The starting design is a nanobody directed at ZapA, a cell division protein from Bacteroidota.

Target sequence: MSELSIKVNIGGRSYPLTIKRSEEEKIRKAASKINENLKELKNNYAVIDTQDLLAMTVLQYATDSVSTNNTVEFDQLSDEIISLRDELIG

Starting nanobody: QVQLQESGGGLVQAGGSLRLSCAASEHLLDLNLLGWFRQAPGKEREFVAAIIVVLDRTYYADSVKGRFTISRDNAKRTQYLQMSSLKPEDTAVYYCAAVRLSSSGGILSLTRYWGQGTQVTVSS

Predicted starting complex, target first:
């Protein structure tokens, strides 16, 4: 048994989810972080539609994630090249 | 550090027009929200207008809809608030504002930037 049914609130709407039991904590933390960000934005920008605020936020996450992934992949490749070089020399 | 500097405030008669400018120290495309707030004596600071930069979508407080227009010029790193049909109730210090979002390791950080404010006084 590895499935779990939960409900999370995002932006005032409740979403029923079917998830892997092992991912429950991660998913609840993610929803909490999203809601904290929305609350922070709404404190001064309540007139702005929640969907537009979410779109803006998701685009920033996605843009930053692409940049981070490229850096991690470069560092991993660099490490593998150095390791291979050392094996050939030694 | 984003620095914001307002200009264009002053004294204007009711029914008149005024254009506020706000120069930014960084490219406007590096910011997520641009906006204007105002604070009248003895009152809390209130929202006036905003642009969601990536969507180029604008929002206005009900009290200014149809009279105020927010805009920007990316090349000049400047946002504007065109105010028309001004009323004595619009008298306030107007603040230029911006928001930057960034995420690192899945943690979102939100930074707010404010200008020093420019006085707008609408005489009856």
């Amino acid at each position: 048994m590895s499935e779990l049914s939960i409900k999370v609130n995002i932006g005032g709407r409740s979403y029923p989810l079917t998830i892997k039991r092992s991912e429950e904590e991660k998913i609840r933390k993610a929803a909490s972080k999203i809601n904290e960000n929305l609350k922070e934005l709404k404190n001064n920008y309540a007139v702005i539609d929640t969907q537009d605020l979410l779109a803006m936020t998701v685009l920033q996450y996605a843009t930053d994630s692409v940049s981070t992934n490229n850096t991690v992949e470069f560092d991993q490749l660099s490490d593998e090249i150095i390791s291979l070089r050392d094996e050939l020399i030694g | 550090q984003v620095q914001l500097q307002e200009s264009g405030g002053g004294l204007v008669q009711a029914g008149g027009s005024l254009r506020l400018s706000c120069a930014a120290s960084e490219h406007l495309l590096d910011l997520n929200l641009l906006g204007w707030f105002r604070q009248a004596p003895g009152k809390e600071r209130e929202f006036v207008a905003a642009i969601i930069v990536v969507l180029d979508r604008t929002y206005y407080a009900d009290s200014v809809k149809g009279r105020f227009t927010i805009s920007r010029d990316n090349a000049k790193r400047t946002q504007y608030l065109q105010m028309s049909s001004l009323k004595p109730e619009d008298t306030a210090v107007y603040y230029c504002a911006a928001v930057r979002l960034s995420s690192s390791g899945g943690i979102l950080s939100l930074t707010r930037y404010w200008g020093q404010g420019t006085q707008v006084t609408v005489s009856s």

Residues are numbered sequentially along each chain, not by an antibody scheme. All structures and binding effects here are computed, and only experiments could confirm them.

The nanobody lies across ZapA's helices and an intervening loop. Its Leu33, Phe37, Phe47, Ala50 and Val99 surround ZapA Tyr45, while CDR2 gathers around ZapA Ile48, Asp52 and Met56. CDR3 reaches along the helices to ZapA Asn37, Glu40, Tyr61 and Asp64. This design is the first running best, and each mutant is made from the running best of the moment.

Q: Binder Gly106 grazes ZapA Tyr61, and binder Leu108 rests against ZapA Asn37 and Tyr61. What does G106Y+L108T do?

A: It scores about level with the running best and is not kept. Tyr106 reaches ZapA Lys26, while Thr108 trades the leucine's packing for a backbone hydrogen bond to ZapA Asn37. The gains and losses may cancel.

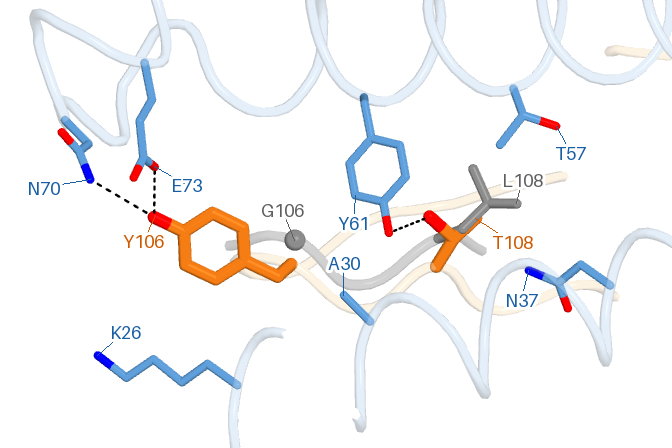
G106Y+L108T near ZapA Lys26, Asn37 and Tyr61, with old side chains gray, new ones orange and target residues blue. Here and below, any dashes link polar atoms that lie close in one sampled model; the text counts only contacts that most of the models share.

Q: Binder Asn32 touches ZapA Met56 and hydrogen-bonds to its Gln60, while binder Leu110 lies on ZapA Glu40 and Leu41. How does N32I+L110F fare?

A: It scores far below the running best, with no reliable placement on the target. Isoleucine cannot make asparagine's side-chain hydrogen bond, which may matter, but either mutation could be responsible.

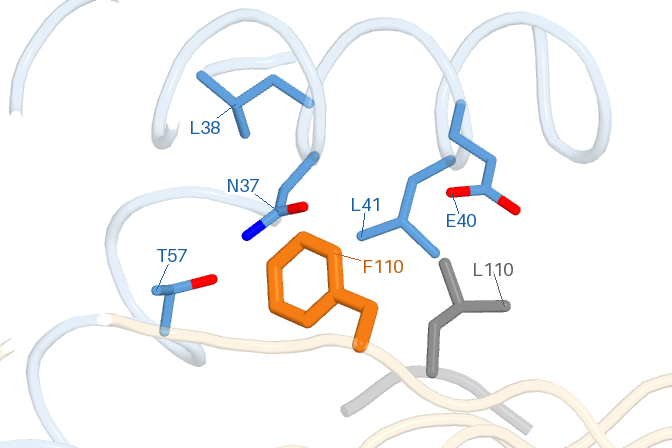
L110F beside ZapA Asn37, Glu40 and Leu41.

Q: Binder Ile52 nestles among ZapA Ile48, Asp52 and Met56, and binder Val99 meets ZapA Tyr45. What follows from I52Y+V99T?

A: The pair is predicted to weaken binding, and the pose becomes uncertain. Tyrosine may be too bulky for the isoleucine's space, and threonine puts a hydroxyl into a nonpolar contact.

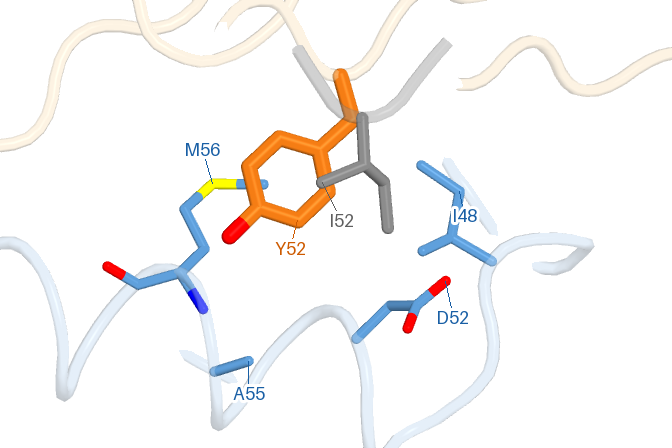
I52Y among ZapA Ile48, Asp52, Ala55 and Met56.

Q: Binder Arg57 forms a salt bridge with ZapA Asp52, and binder Leu108 contacts ZapA Asn37 and Tyr61. What about R57N+L108E?

A: This mutant is predicted to boost binding and becomes the running best. Asn57 hydrogen-bonds to ZapA Asp52. Glu108 stays against ZapA Tyr61 and adds a salt bridge to the target's Lys33 and a hydrogen bond to its Asn37. Glutamate plausibly suits this polar patch, though its share of the gain is not isolated.

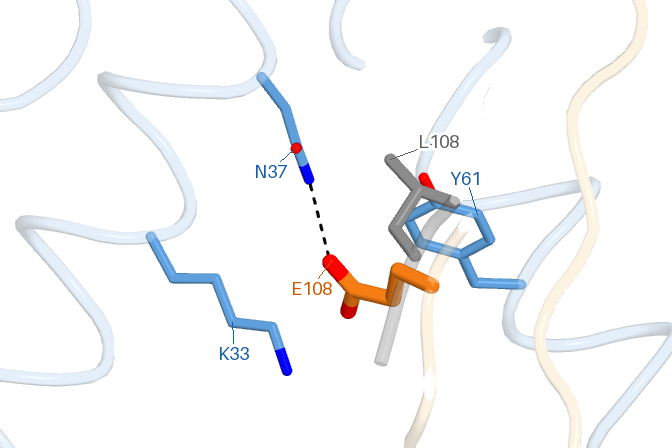
L108E with ZapA Lys33, Asn37 and Tyr61, the earlier binder overlaid on the mutant's pose.

Q: Binder Ser103 touches ZapA Tyr61 and makes a backbone hydrogen bond to its Asp64, while binder Glu108 engages ZapA Lys33, Asn37 and Tyr61. How does S103H+E108G compare?

A: It scores below the running best. His103 adds a hydrogen bond to ZapA Ser65, but Gly108 offers only a backbone hydrogen bond to ZapA Lys33. Losing the glutamate's salt bridge and packing may outweigh anything histidine brings.

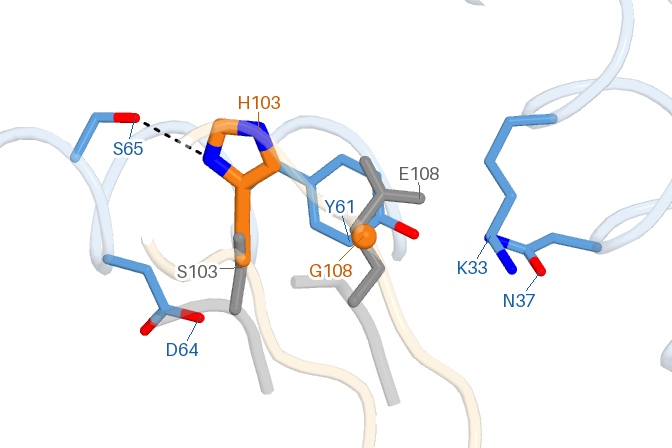
S103H+E108G near ZapA Lys33, Tyr61, Asp64 and Ser65.

Q: Binder Val99 sits against ZapA Tyr45, and binder Leu101 against ZapA Met56, Thr57 and Gln60. What does V99Y+L101M do?

A: It is predicted to diminish binding sharply. Met101 keeps the leucine's partners, and Tyr99 adds contact with ZapA Leu41 and a hydrogen bond to its Asn44. These contacts do not explain the drop, although crowding by the larger ring is possible.

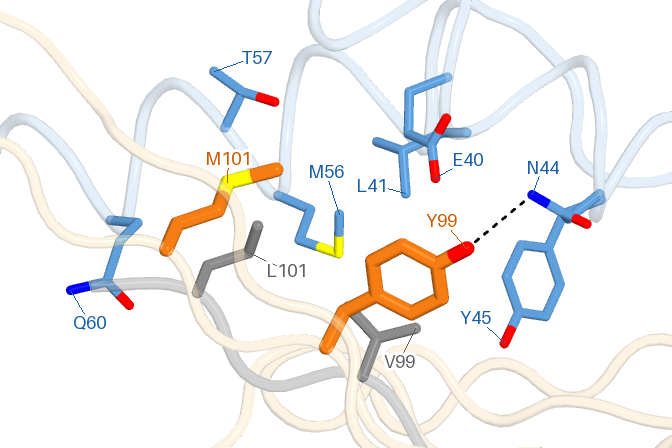
V99Y+L101M with ZapA Leu41, Asn44, Tyr45, Met56 and Gln60.

Q: Binder Ser102 skims ZapA Tyr61 and Asp64, while binder Arg112 holds ZapA Glu40 by a salt bridge and a hydrogen bond to its backbone. What comes of S102R+R112F?

A: The mutant scores above the running best, and both mutations carry forward. Arg102 makes only glancing contact, whereas Phe112 lies against ZapA Glu40 and Tyr45, and binder Leu101 now reaches ZapA Tyr61. Added aromatic packing may more than repay the lost salt bridge, though Arg102 could also contribute.

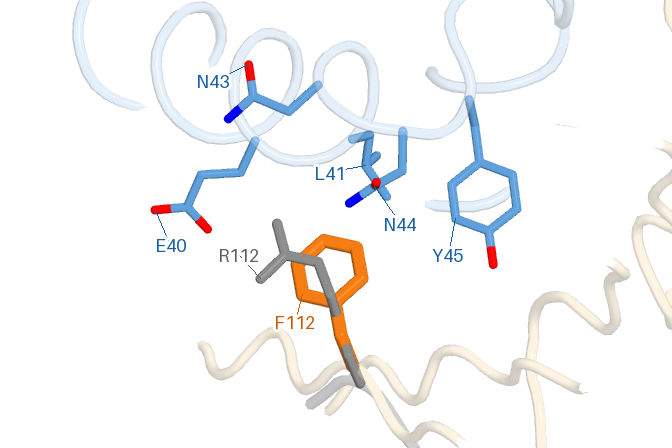
R112F beside ZapA Glu40, Leu41, Asn44 and Tyr45.

Q: Binder Leu55 leans on ZapA Asp52, and binder Leu101 fits among ZapA Met56, Thr57, Gln60 and Tyr61. How does L55F+L101K fare?

A: It scores far below the running best and yields no trustworthy pose. One plausible cost is burying lysine's charge where leucine is closely packed.

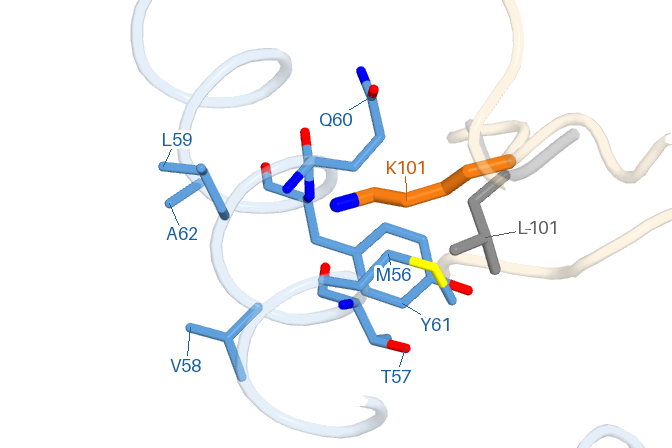
L101K overlaid on the earlier pose, near ZapA Met56, Thr57, Gln60 and Tyr61.

Q: Binder Leu33 spans ZapA Tyr45 and Met56, and binder Ile52 meets ZapA Ile48, Asp52 and Met56. What happens with L33Q+I52H?

A: Binding is predicted to weaken greatly, and the nanobody cannot be placed with confidence. Both mutations bring polar groups to a largely hydrophobic patch, where they probably find little to replace their bonds with water.

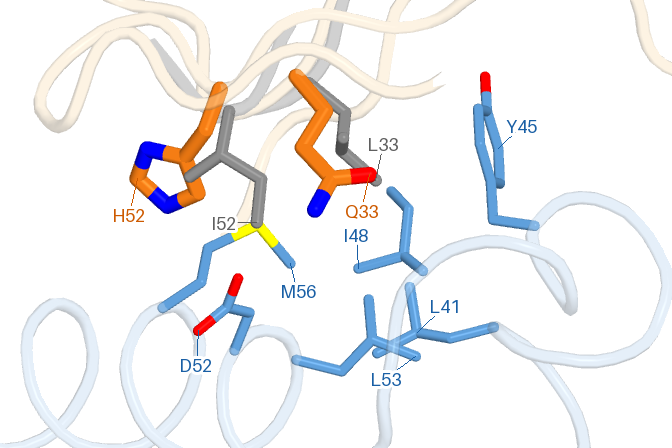
L33Q+I52H overlaid on the earlier pose, near ZapA Tyr45, Ile48 and Met56.

Q: Binder Leu55 contacts ZapA Asp52, and binder Ser103 touches ZapA Tyr61 and has a backbone hydrogen bond to its Asp64. What about L55I+S103N?

A: This pair is predicted to diminish binding. Ile55 only brushes ZapA Leu59, Asn103 touches ZapA Asp64 without the hydrogen bond, and binder Leu101 loses ZapA Met56. Both loops seem to sit less snugly.

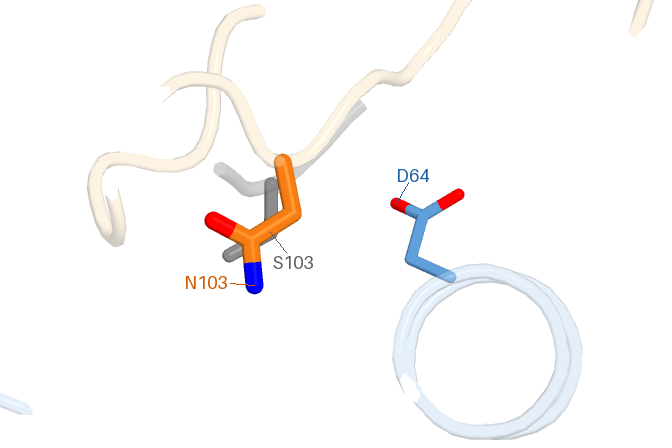
S103N beside ZapA Asp64, the earlier binder overlaid on the mutant's pose.

Q: Binder Val54 rests on ZapA Leu59, while binder Glu108 pairs with ZapA Lys33 and touches its Tyr61. What does V54T+E108I do?

A: It scores far below the running best, with no dependable pose to inspect. Making a hydrophobic contact more polar and removing a salt bridge could each contribute.

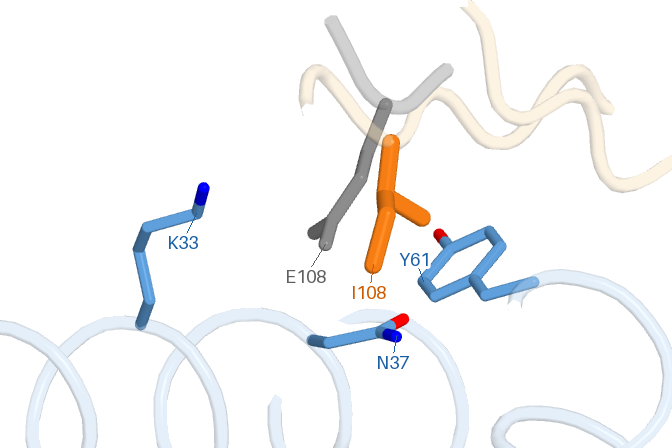
E108I overlaid on the earlier pose, near ZapA Lys33, Asn37 and Tyr61.

Q: Binder Arg102 lightly brushes ZapA Gln60, Tyr61 and Asp64, and binder Glu108 engages ZapA Lys33 and Tyr61. How does R102P+E108I compare?

A: It is predicted to weaken binding. Neither new residue makes much contact, and binder Leu101 and Ser103 both lose ZapA Tyr61. The serine's backbone hydrogen bond to ZapA Asp64 also goes. Proline's rigidity, the missing charge or both may shift CDR3.

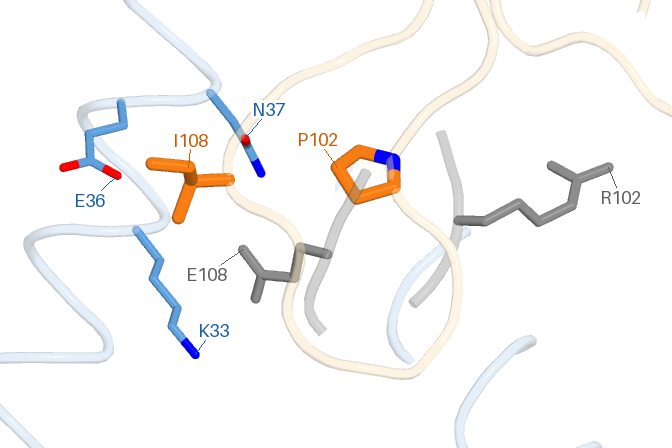
R102P+E108I with ZapA Lys33, Glu36 and Asn37, the earlier binder overlaid on the mutant's pose.

Q: Binder Tyr59 covers ZapA Ile48 and Asp52, hydrogen-bonding to the aspartate, and binder Leu101 sits among ZapA Met56, Thr57, Gln60 and Tyr61. What comes of Y59R+L101Q?

A: The mutant scores far below the running best, and its placement on ZapA is unclear. Arginine may be a poor substitute for a ring against ZapA Ile48, and glutamine, like lysine before it, brings a polar tip into the leucine's snug site.

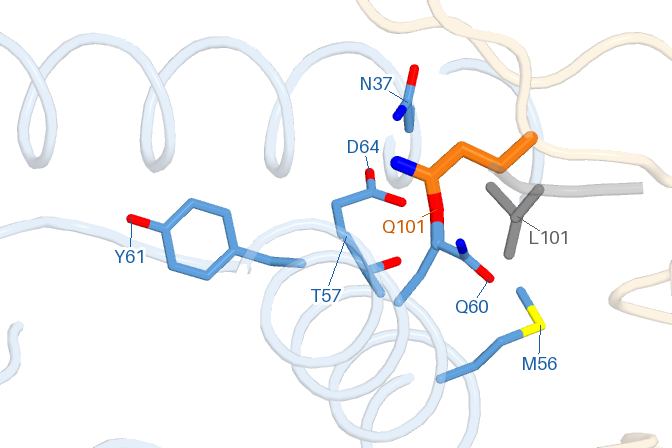
L101Q near ZapA Met56, Thr57, Gln60 and Tyr61.

Q: With binder Glu108 on ZapA Lys33 and Tyr61, and binder Leu110 on ZapA Glu40 and Leu41, what follows from E108I+L110F?

A: The result scores below the running best. Ile108 lies against ZapA Thr57 and Tyr61, and Phe110 adds ZapA Asn37, but the salt bridge is gone and binder Leu101 loses ZapA Tyr61. Every mutant that removes Glu108 has lost ground, suggesting that glutamate is useful, although each carries a second mutation.

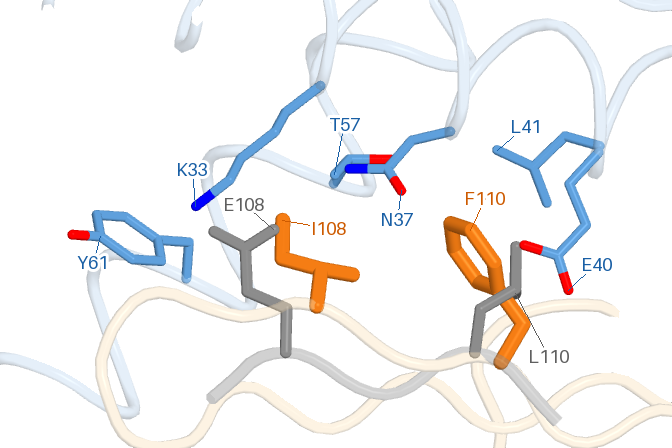
E108I+L110F with ZapA Lys33, Asn37, Glu40, Leu41, Thr57 and Tyr61.

Q: Binder Leu55 rests on ZapA Asp52, while binder Ser103 meets ZapA Tyr61 and makes a backbone hydrogen bond to its Asp64. What does L55F+S103R do?

A: It is predicted to strengthen binding and takes over as the running best. Phe55 settles against ZapA Ala55 and Met56, and Arg103 keeps the serine's contacts, though binder Asn57 loses its hydrogen bond to ZapA Asp52. The gain may come from the ring's nonpolar partners, from a positive charge near ZapA Asp64, or from both. It also points to lysine as the likelier culprit in L55F+L101K.

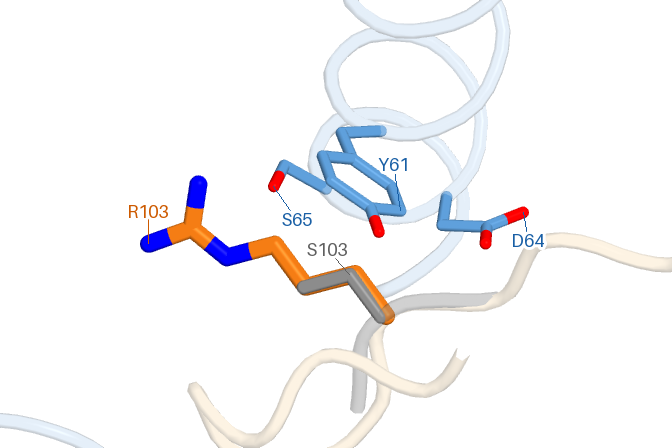
S103R beside ZapA Tyr61, Asp64 and Ser65.

Q: Binder Ala97 grazes ZapA Tyr45, and binder Ser109 skims ZapA Tyr61. How does A97V+S109R fare?

A: Binding is predicted to diminish steeply. Both new residues still make only light contact. Elsewhere, binder Ile52 loses ZapA Ile48 and binder Trp114 loses ZapA Asn44, while binder Leu110 and Phe112 pick up ZapA Asn37 and Asn44 respectively. The larger side chains may reshape the nanobody, but the contacts do not explain so large a drop.

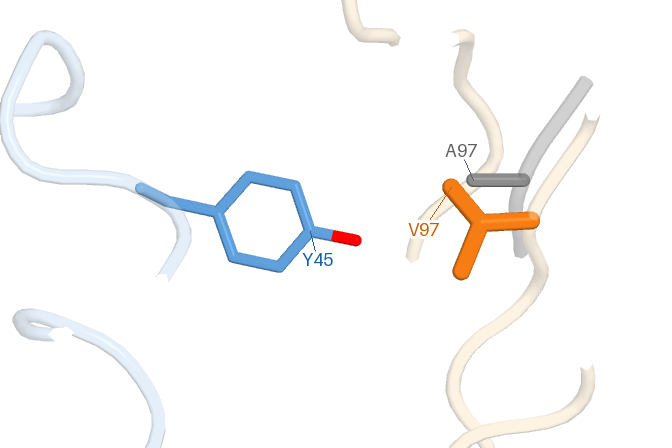
A97V beside ZapA Tyr45.

The best design overall is L55F+R57N+S102R+S103R+L108E+R112F. It scores far above the starting nanobody, and its interface is predicted with confidence.

Final nanobody: QVQLQESGGGLVQAGGSLRLSCAASEHLLDLNLLGWFRQAPGKEREFVAAIIVVFDNTYYADSVKGRFTISRDNAKRTQYLQMSSLKPEDTAVYYCAAVRLRRSGGIESLTFYWGQGTQVTVSS

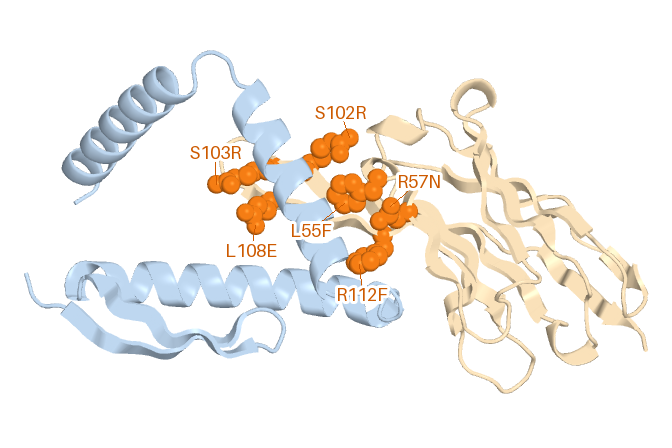
The final complex, with ZapA pale blue, the nanobody pale orange and the side chains that differ from the start shown as orange spheres.

The predictions favor a binder with a closely fitted hydrophobic core around ZapA Tyr45, Ile48, Met56 and Leu59. Binder Leu33, Phe37, Phe47, Ala50, Ile52, Val54, Val99 and Leu101 supply it, while binder Asn32 and Tyr59 add hydrogen bonds to ZapA Gln60 and Asp52. Aromatic rings appear to suit binder position 55, against ZapA Ala55 and Met56, and position 112, against ZapA Glu40, Leu41 and Tyr45.

Elsewhere in CDR3, the predictions favor arginine at 102 and 103 near ZapA Asp64, leucine at 110 against ZapA Leu41, and glutamate at 108 against ZapA Tyr61. That glutamate pairs with ZapA Lys33 in earlier models but not in the final one, so the salt bridge may be only part of its value.

The predictions disfavor polar or charged replacements at binder positions 33, 52, 54, 99 and 101, added bulk at 52 and 99, and the loss of Glu108. Even lightly touching positions, such as binder 97 and 109, may not tolerate larger side chains. Because the mutations come in pairs, each of these single-position preferences remains an inference.